A helical minibinder against a Planctomycetota carboxypeptidase regulatory-like domain

The target surface covered by the binder consists of strands bearing threonine, valine and phenylalanine side chains, bordered by loops rich in charged residues. It belongs to a carboxypeptidase regulatory-like domain-containing protein from Planctomycetota. All structures and changes in binding described here were computed, and none was measured.

Target sequence: MWPVVLCGLLLAAMSGCGQAPAGDAPDGKLVSVKGQALFLDKPIPKATVTFHPLAVADNKAKTPFAVVKEDGTFLLTTYRPEDGAPAGEYSVTVSWFKPAKGTSADDGIGEELLPAKYQRPESSGLKVTVKADSSEAVVLKLTR

Starting binder sequence: QSKLEEYMEQYKNLVLQFIRRVKNGILSKEEIEQYKRQIEVMRQMVAEELAREAAEKAAAGNQ

The two are predicted to dock like this:
Amino acid sequence: MWPVVLCGLLLAAMSGCGQAPAGDAPDGKLVSVKGQALFLDKPIPKATVTFHPLAVADNKAKTPFAVVKEDGTFLLTTYRPEDGAPAGEYSVTVSWFKPAKGTSADDGIGEELLPAKYQRPESSGLKVTVKADSSEAVVLKLTR
Amino acid sequence: QSKLEEYMEQYKNLVLQFIRRVKNGILSKEEIEQYKRQIEVMRQMVAEELAREAAEKAAAGNQ
């Protein structure tokens, strides 16, 4: 009954290793990277997310980054808006300032809202691998 | 709110983050260069959105 239905659907899956066009990045292909950032299970809009390459000893390496949208999602930018990131391994830092609000001269510079560990790559504990052949969504769950 | 306003607000927030971290601590050379790079990319995003809006305005003015 149901065991024989599966055969016909899966056998046509080999579209081959079709050549996806590479992006025109200086050092290689960029992979579209989308994600979501949460603090205590809530979105953190306007936070800045930065991906620090782990394997690069060169201080000229670009660090992909994003600003988190109102729904908590983000798309990485390296060279041009939302162009993604090179494949590789990253330590991720996140910074989230209290939004400036309206009626006082003191509202210009807000306080950091996240624990301090998230602002340094060596202490953040957020590690992400960007794979060249996949654009799996990244989920950053930050805690106290 | 327009995309330009969004990018300008993001640019402002990034600059303020840099200033606050300078005031509150010693930044390494790598951290300073990271902020400079991000600020430059945000400036370019704002400039491109300004150019896009100017092009739309010019196209509309041809009517």
């Amino acid at each position: 009954m149901w065991p024989v239905v599966l055969c016909g659907l899966l056998l046509a899956a080999m579209s081959g290793c079709g050549q996806a066009p590479a992006g025109d990045a200086p050092d290689g292909k960029l992979v579209s990277v989308k994600g979501q950032a949460l603090f205590l299970d809530k979105p953190i809009p306007k936070a800045t997310v930065t991906f620090h390459p782990l394997a690069v000893a060169d201080n000229k390496a670009k660090t992909p980054f994003a600003v988190v949208k109102e729904d908590g999602t983000f798309l990485l930018t390296t060279y041009r808006p939302e162009d993604g990131a090179p494949a590789g391994e990253y330590s991720v830092t996140v910074s989230w300032f209290k939004p400036a609000k309206g009626t006082s001269a003191d509202d210009g510079i807000g306080e950091e809202l996240l624990p301090a560990k998230y602002q340094r790559p060596e202490s953040s504990g957020l590690k992400v691998t960007v794979k060249a052949d996949s654009s799996e969504a990244v989920v950053l769950k930050l805690t106290r | 709110q327009s995309k330009l306003e969004e990018y300008m607000e993001q640019y402002k927030n990034l600059v303020l983050q840099f200033i606050r971290r300078v005031k509150n601590g010693i930044l390494s050379k790598e951290e300073i260069e990271q902020y400079k790079r991000q600020i430059e990319v945000m400036r370019q995003m704002v400039a491109e959105e300004l150019a896009r809006e100017a092009a739309e305005k010019a196209a509309a003015g041809n009517q």

The 63-residue binder had two helices and initially no reliably modelled position on the target. Each trial mutated the best design so far, called the incumbent. Below, target residues are labelled as such, and all others belong to the binder.

Trial 1, Q38H in helix 2, was predicted to stabilize the complex. The binder now took a defined position, with H38 hydrogen-bonded to the side chain and backbone of target T63 and resting against target F65. Histidine combines polar nitrogens with a compact, flat ring, which probably suits a site between a threonine and a phenylalanine. This variant became the incumbent.

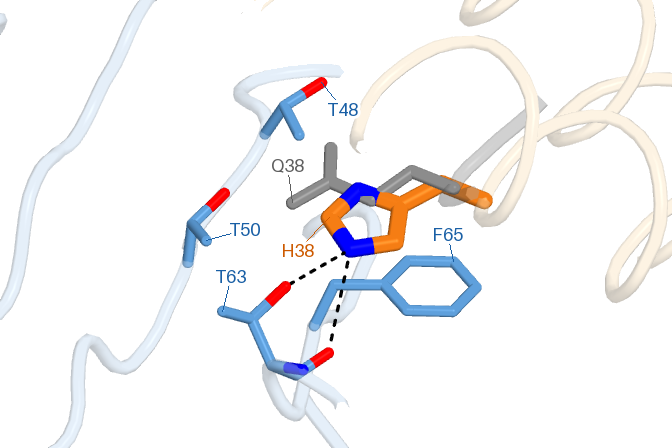
Q38H near target T63 and F65, with the old side chain gray, the new one orange and target residues blue. The close-ups each come from a single predicted structure, whose polar contacts are dashed; the description keeps to bonds found in a majority of the models.

Trial 2 combined Y7V, L14H, Q17K and V41S, and predicted binding was far weaker. In helix 1, Y7 and Q17 had hydrogen-bonded to target E82 and T48, respectively, while V41 in helix 2 lay against target F65. Valine lacks the tyrosine hydroxyl and serine offers little nonpolar surface, but the variant could not be placed reliably, leaving the cause open.

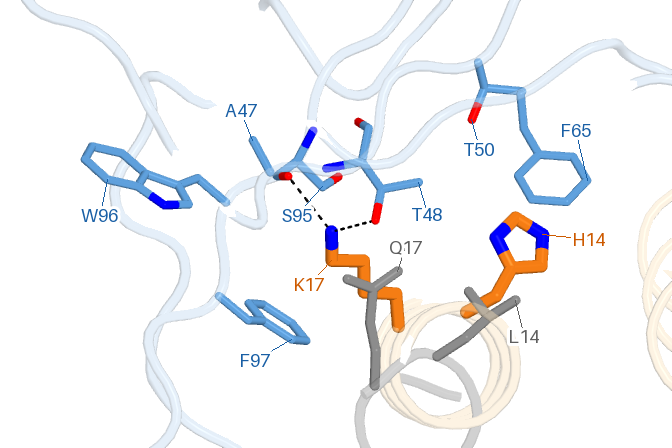
Q17K and L14H near target T48, F65 and F97.

In trial 3, Y7F, R20E, N24D and R37I produced a large predicted loss. R20 had rested on target F97 and I109, and R37 had hydrogen-bonded to the backbone of target T63 and T78. An isoleucine side chain cannot donate such bonds, which may partly explain why no definite binding mode remained.

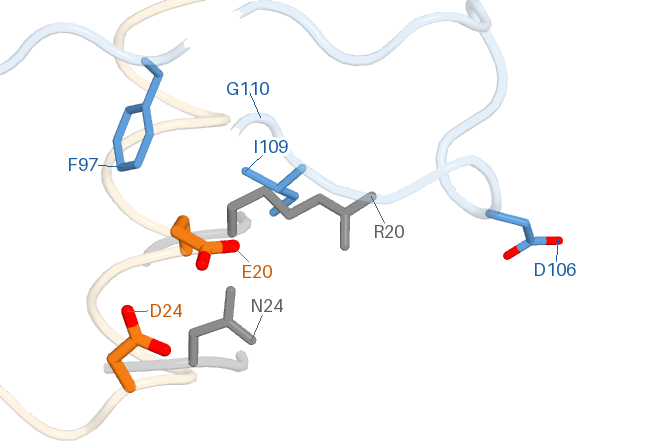
R20E and N24D near target F97, D106 and I109.

Predicted affinity was lower in trial 4, with E9Y, L16A, R21E and Q34V. The mutations removed the carboxylate that paired E9 with target K46 and the amide that bonded Q34 to target T63. L16 and R21 had only grazed the surface. The variant's position was uncertain, and no mutation could be singled out.

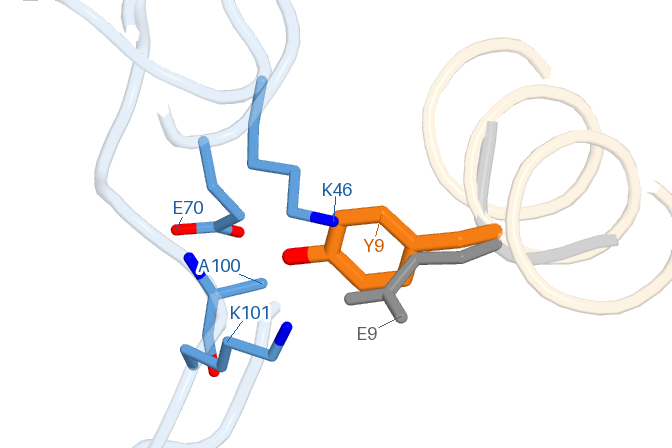
E9Y overlaid on the earlier design's pose, near target K46 and E70.

Trial 5, comprising Y7R, L14T, R37K and E48Y, was far inferior by the score. E48 had formed a salt bridge with target R80, which tyrosine cannot do. Lysine kept the charge at position 37 but lacked the branched guanidinium that suits bridging backbone carbonyls. With no dependable model of the complex, these remained only possible causes.

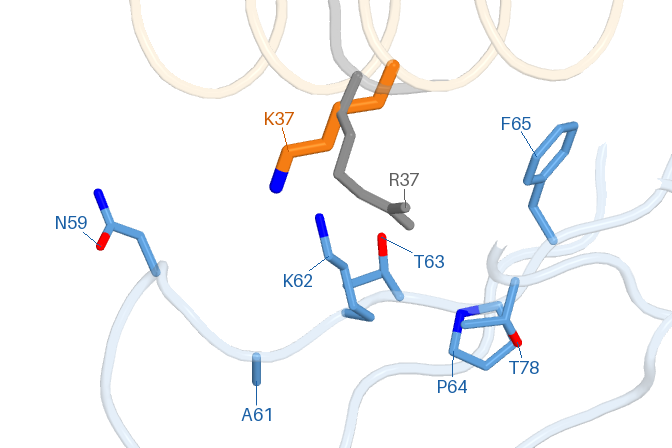
R37K near target K62, T63 and T78.

E9K, L16A, Q34E and V41M, tested in trial 6, were predicted to destabilize the complex. The new contacts could not be resolved. In the incumbent's arrangement, K9 would face the like charge of target K46, and a longer, flexible methionine would replace the valine lying on target F65.

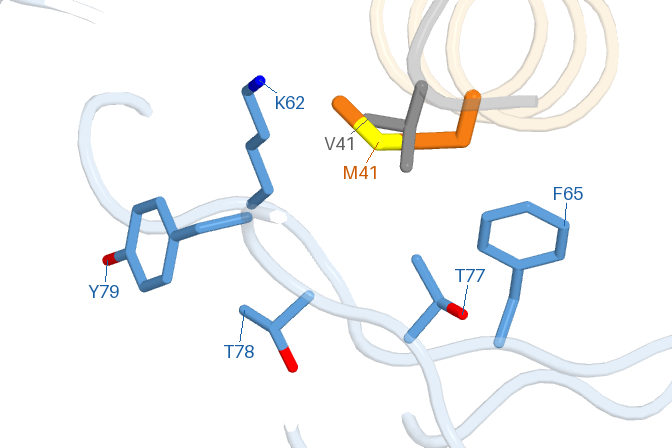
V41M near target F65, T77 and Y79.

Trial 7 made the single mutation H38W, and predicted binding was weaker. Histidine had engaged target T63 and F65, whereas tryptophan left the binder without a clear placement. Aromatic character alone thus seemed insufficient, perhaps because indole is bulkier and has no nitrogen able to accept a hydrogen bond.

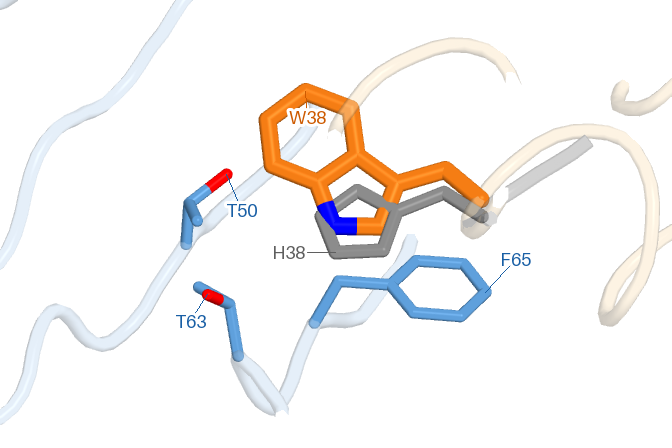
H38W near target T50, T63 and F65.

With Q1Y, Y7M, Q17L and H38K in trial 8, predicted affinity was much lower. Q1 had made no lasting contact, but the other original side chains had hydrogen-bonded to target E82, T48 and T63. Methionine and leucine are poor substitutes for polar groups, and lysine offers target F65 no ring. Together, these changes may explain the loss of a defined interface.

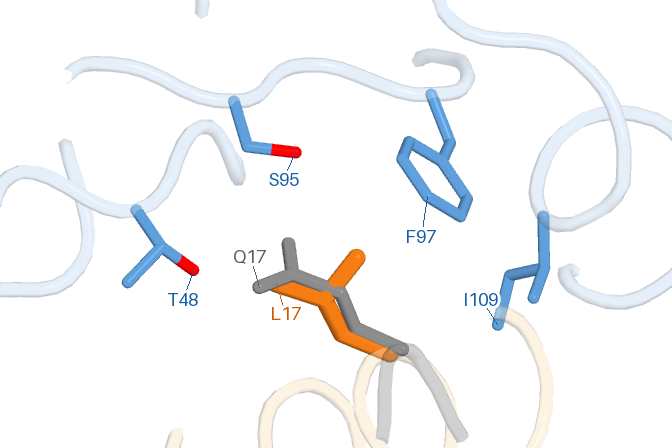
Q17L overlaid on the earlier design's pose, near target T48, S95 and F97.

Trial 9 introduced N13L, L14S, R20D and E48I, for a large predicted loss. N13 had bonded to the backbone of target K46, and E48 had paired with target R80. A short aspartate probably could not cover target F97 and I109 as R20 had, although the model was too uncertain to show this.

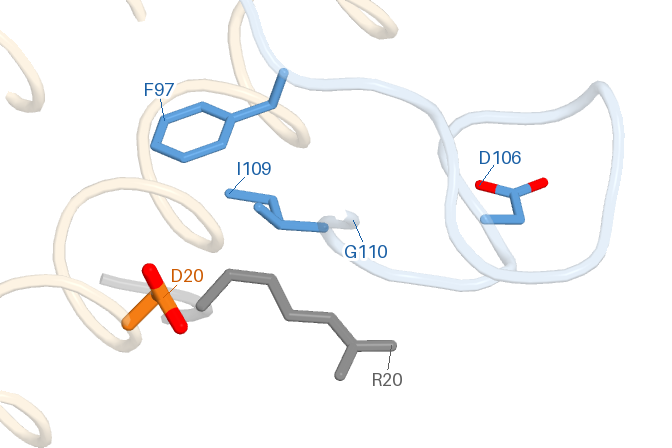
R20D near target F97, D106 and I109.

In trial 10, Q10H, Q17T, H38Q and M42W were together inferior by the score. Q10 had touched target V67, Q17 target T48 and F97, and M42 target F65. Like the starting design, this variant had glutamine at position 38 and no settled orientation, consistent with a need for histidine, though the other mutations may have contributed.

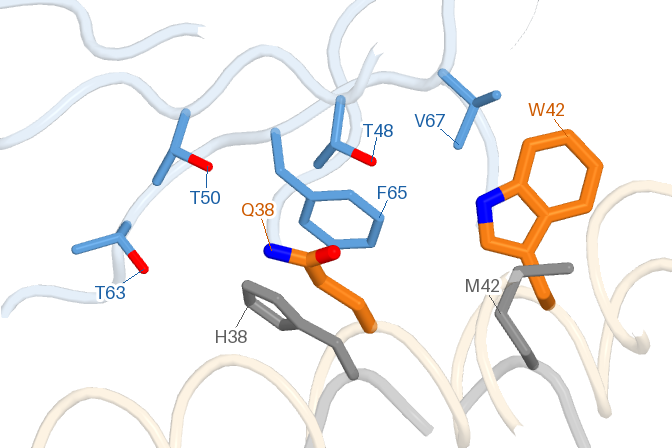
H38Q and M42W near target T63, F65 and V67.

Trial 11, I26V in the loop between the helices, left predicted binding about the same. Neither residue contacted the target persistently, so removing a methyl group presumably mattered little. Elsewhere, Y7 lost its packing against target E82. The incumbent was kept.

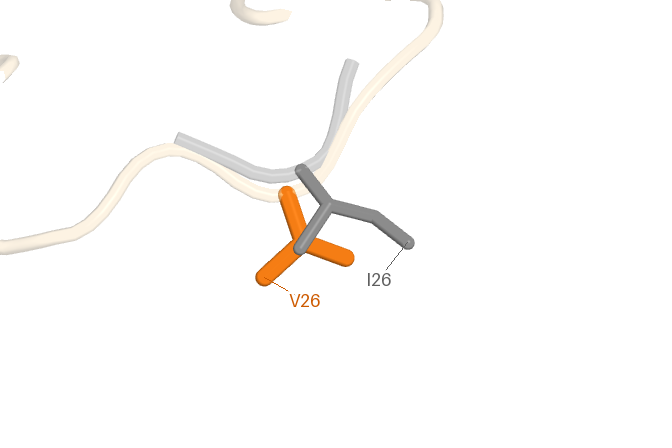
I26V, with no target residue close enough to be drawn.

M42F in helix 2 gave a predicted loss in trial 12. Both side chains lay against target F65, but the binder shifted: L14 met target V67, R20 met target G110, and Y7 no longer packed against target E82. The rigid ring may have fitted only by displacing the helices.

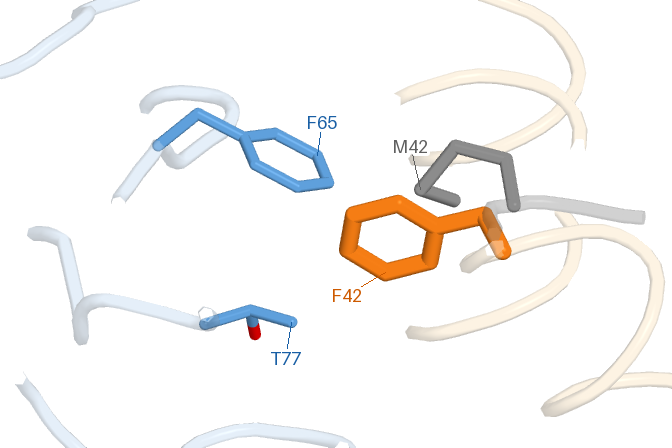
M42F near target F65 and T77.

Trial 13 combined Y7F, E9R, Q34R and E48L, and was predicted to destabilize the complex greatly. The original residues had made hydrogen bonds to target E82 and T63 and salt bridges to target K46 and R80. No reliable arrangement emerged, possibly in part because positive charge was added opposite already basic parts of the target.

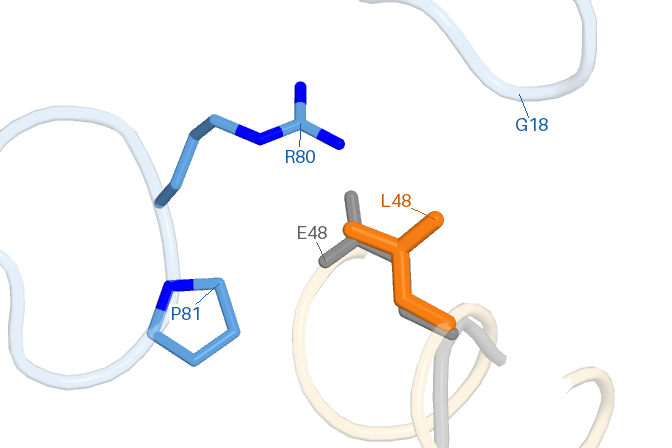
E48L overlaid on the earlier design's pose, near target R80 and P81.

Trial 14 introduced N13V, Q17N, M42Q and L50A, for a large predicted gain. V13 gave up the hydrogen bond to the backbone of target K46 but packed against both that lysine and target V67. N17 kept glutamine's contacts with target T48 and F97 and added a hydrogen bond to target S95. Q42 only brushed target F65, where methionine had packed, and position 50 stayed out of contact.

Elsewhere, L14 settled against target V67, while target R120 gained a salt bridge with E31 and a hydrogen bond with the I26 backbone. E9 lost its packing against target K46 but kept the salt bridge. A nonpolar residue at 13 and a shorter amide at 17 may have seated helix 1 better, although no mutation was tested alone. All four joined H38 in the new incumbent.

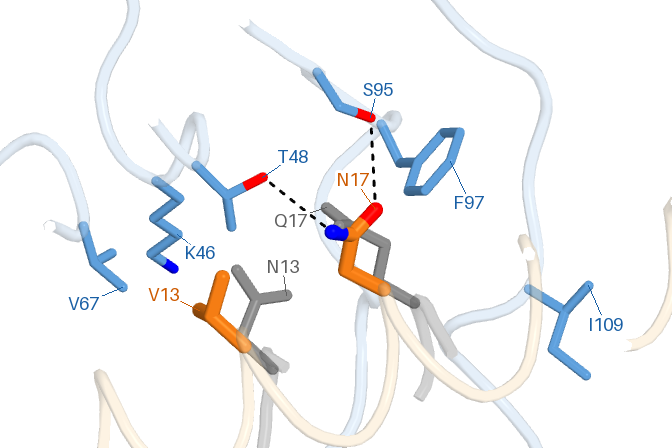
Q17N and N13V near target K46, T48, V67 and S95.

Predicted affinity was essentially unchanged by K23R in trial 15. K23, late in helix 1, had leaned on target I109, whereas arginine found no regular partner, and the bond from the I26 backbone to target R120 disappeared. These contacts appeared to contribute little, and the incumbent stayed.

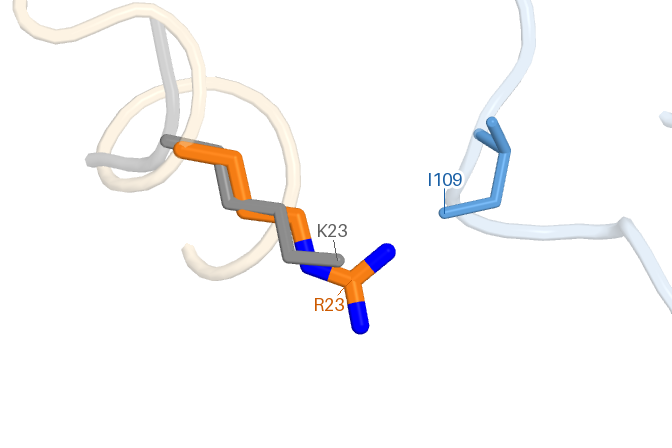
K23R near target I109.

In trial 16, K23M, R37Q, V41Y and M45T made predicted binding far weaker. Q37 lost arginine's bonds to the backbone of target T63 and T78 and scarcely reached target K62. Q34 also lost its bond to the target T63 backbone. Y41 and T45 still touched target F65 and P81, respectively, while M23 left target I109. The weakened hold on the target backbone was a plausible cause, though the bulk of Y41 could also have mattered.

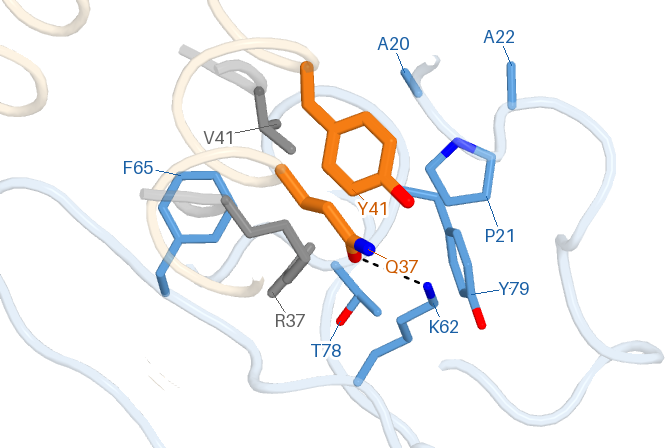
V41Y and R37Q near target K62, F65 and T78.

Trial 17, with K3I, E30D, Q34N and E48L, was about level by the score. Position 3 remained out of contact, D30 no longer reached target N59, and N34 lost glutamine's hydrogen bonds to target A61 and T63. L48 exchanged the salt bridge with target R80 for packing against target P81. Either the lost contacts were dispensable, or new packing, including Y7 on target P81 and H38 on target T50, compensated. The mutations were not retained.

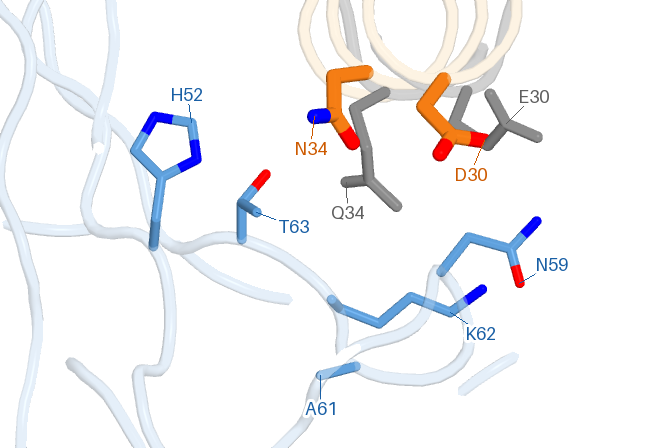
Q34N and E30D near target H52, N59 and T63.

K23H in trial 18 brought no clear predicted gain or loss. Histidine did not keep lysine's contact with target I109, E48 lost its salt bridge with target R80, and H38 gained packing against target T50. Position 23 again appeared tolerant, and the incumbent stood.

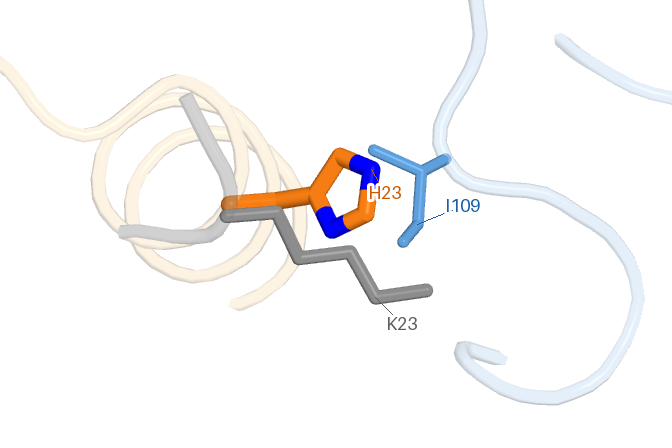
K23H near target I109.

The best design overall came from trial 14 and carried N13V, Q17N, Q38H, M42Q and L50A. Its predicted binding was far stronger than that of the start, and its interface was modelled with confidence.

Final binder sequence: QSKLEEYMEQYKVLVLNFIRRVKNGILSKEEIEQYKRHIEVQRQMVAEEAAREAAEKAAAGNQ

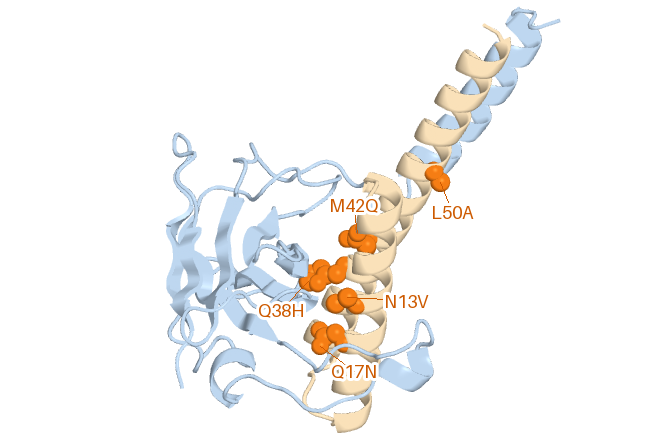
The final complex, with the target pale blue, the binder pale orange and side chains that differ from the start as orange spheres.

On helix 2, the predictions favored a histidine at 38 that hydrogen-bonds to target T63 while lying against target F65, the only gain traced to a single mutation. Less direct evidence supported arginine at 37, bonded to the backbone of target T63 and T78, and a compact valine at 41. On helix 1, the favored design offered nonpolar V13 and L14 to target V67, a short amide at 17 to target T48 and S95, and a long, positive R20 to target F97, I109 and E112. Around this core, Y7 lay against target E82, and acidic E9 and E31 paired with target K46 and R120.

Positions 23 and 26 tolerated the single mutations tried, and 3, 30, 34 and 48 tolerated a joint change. The predictions disfavored tryptophan at 38 and phenylalanine at 42. On the evidence of combined mutations only, they also argued against replacing Y7 or R37, placing an acid at 20, or placing a positive charge at 9.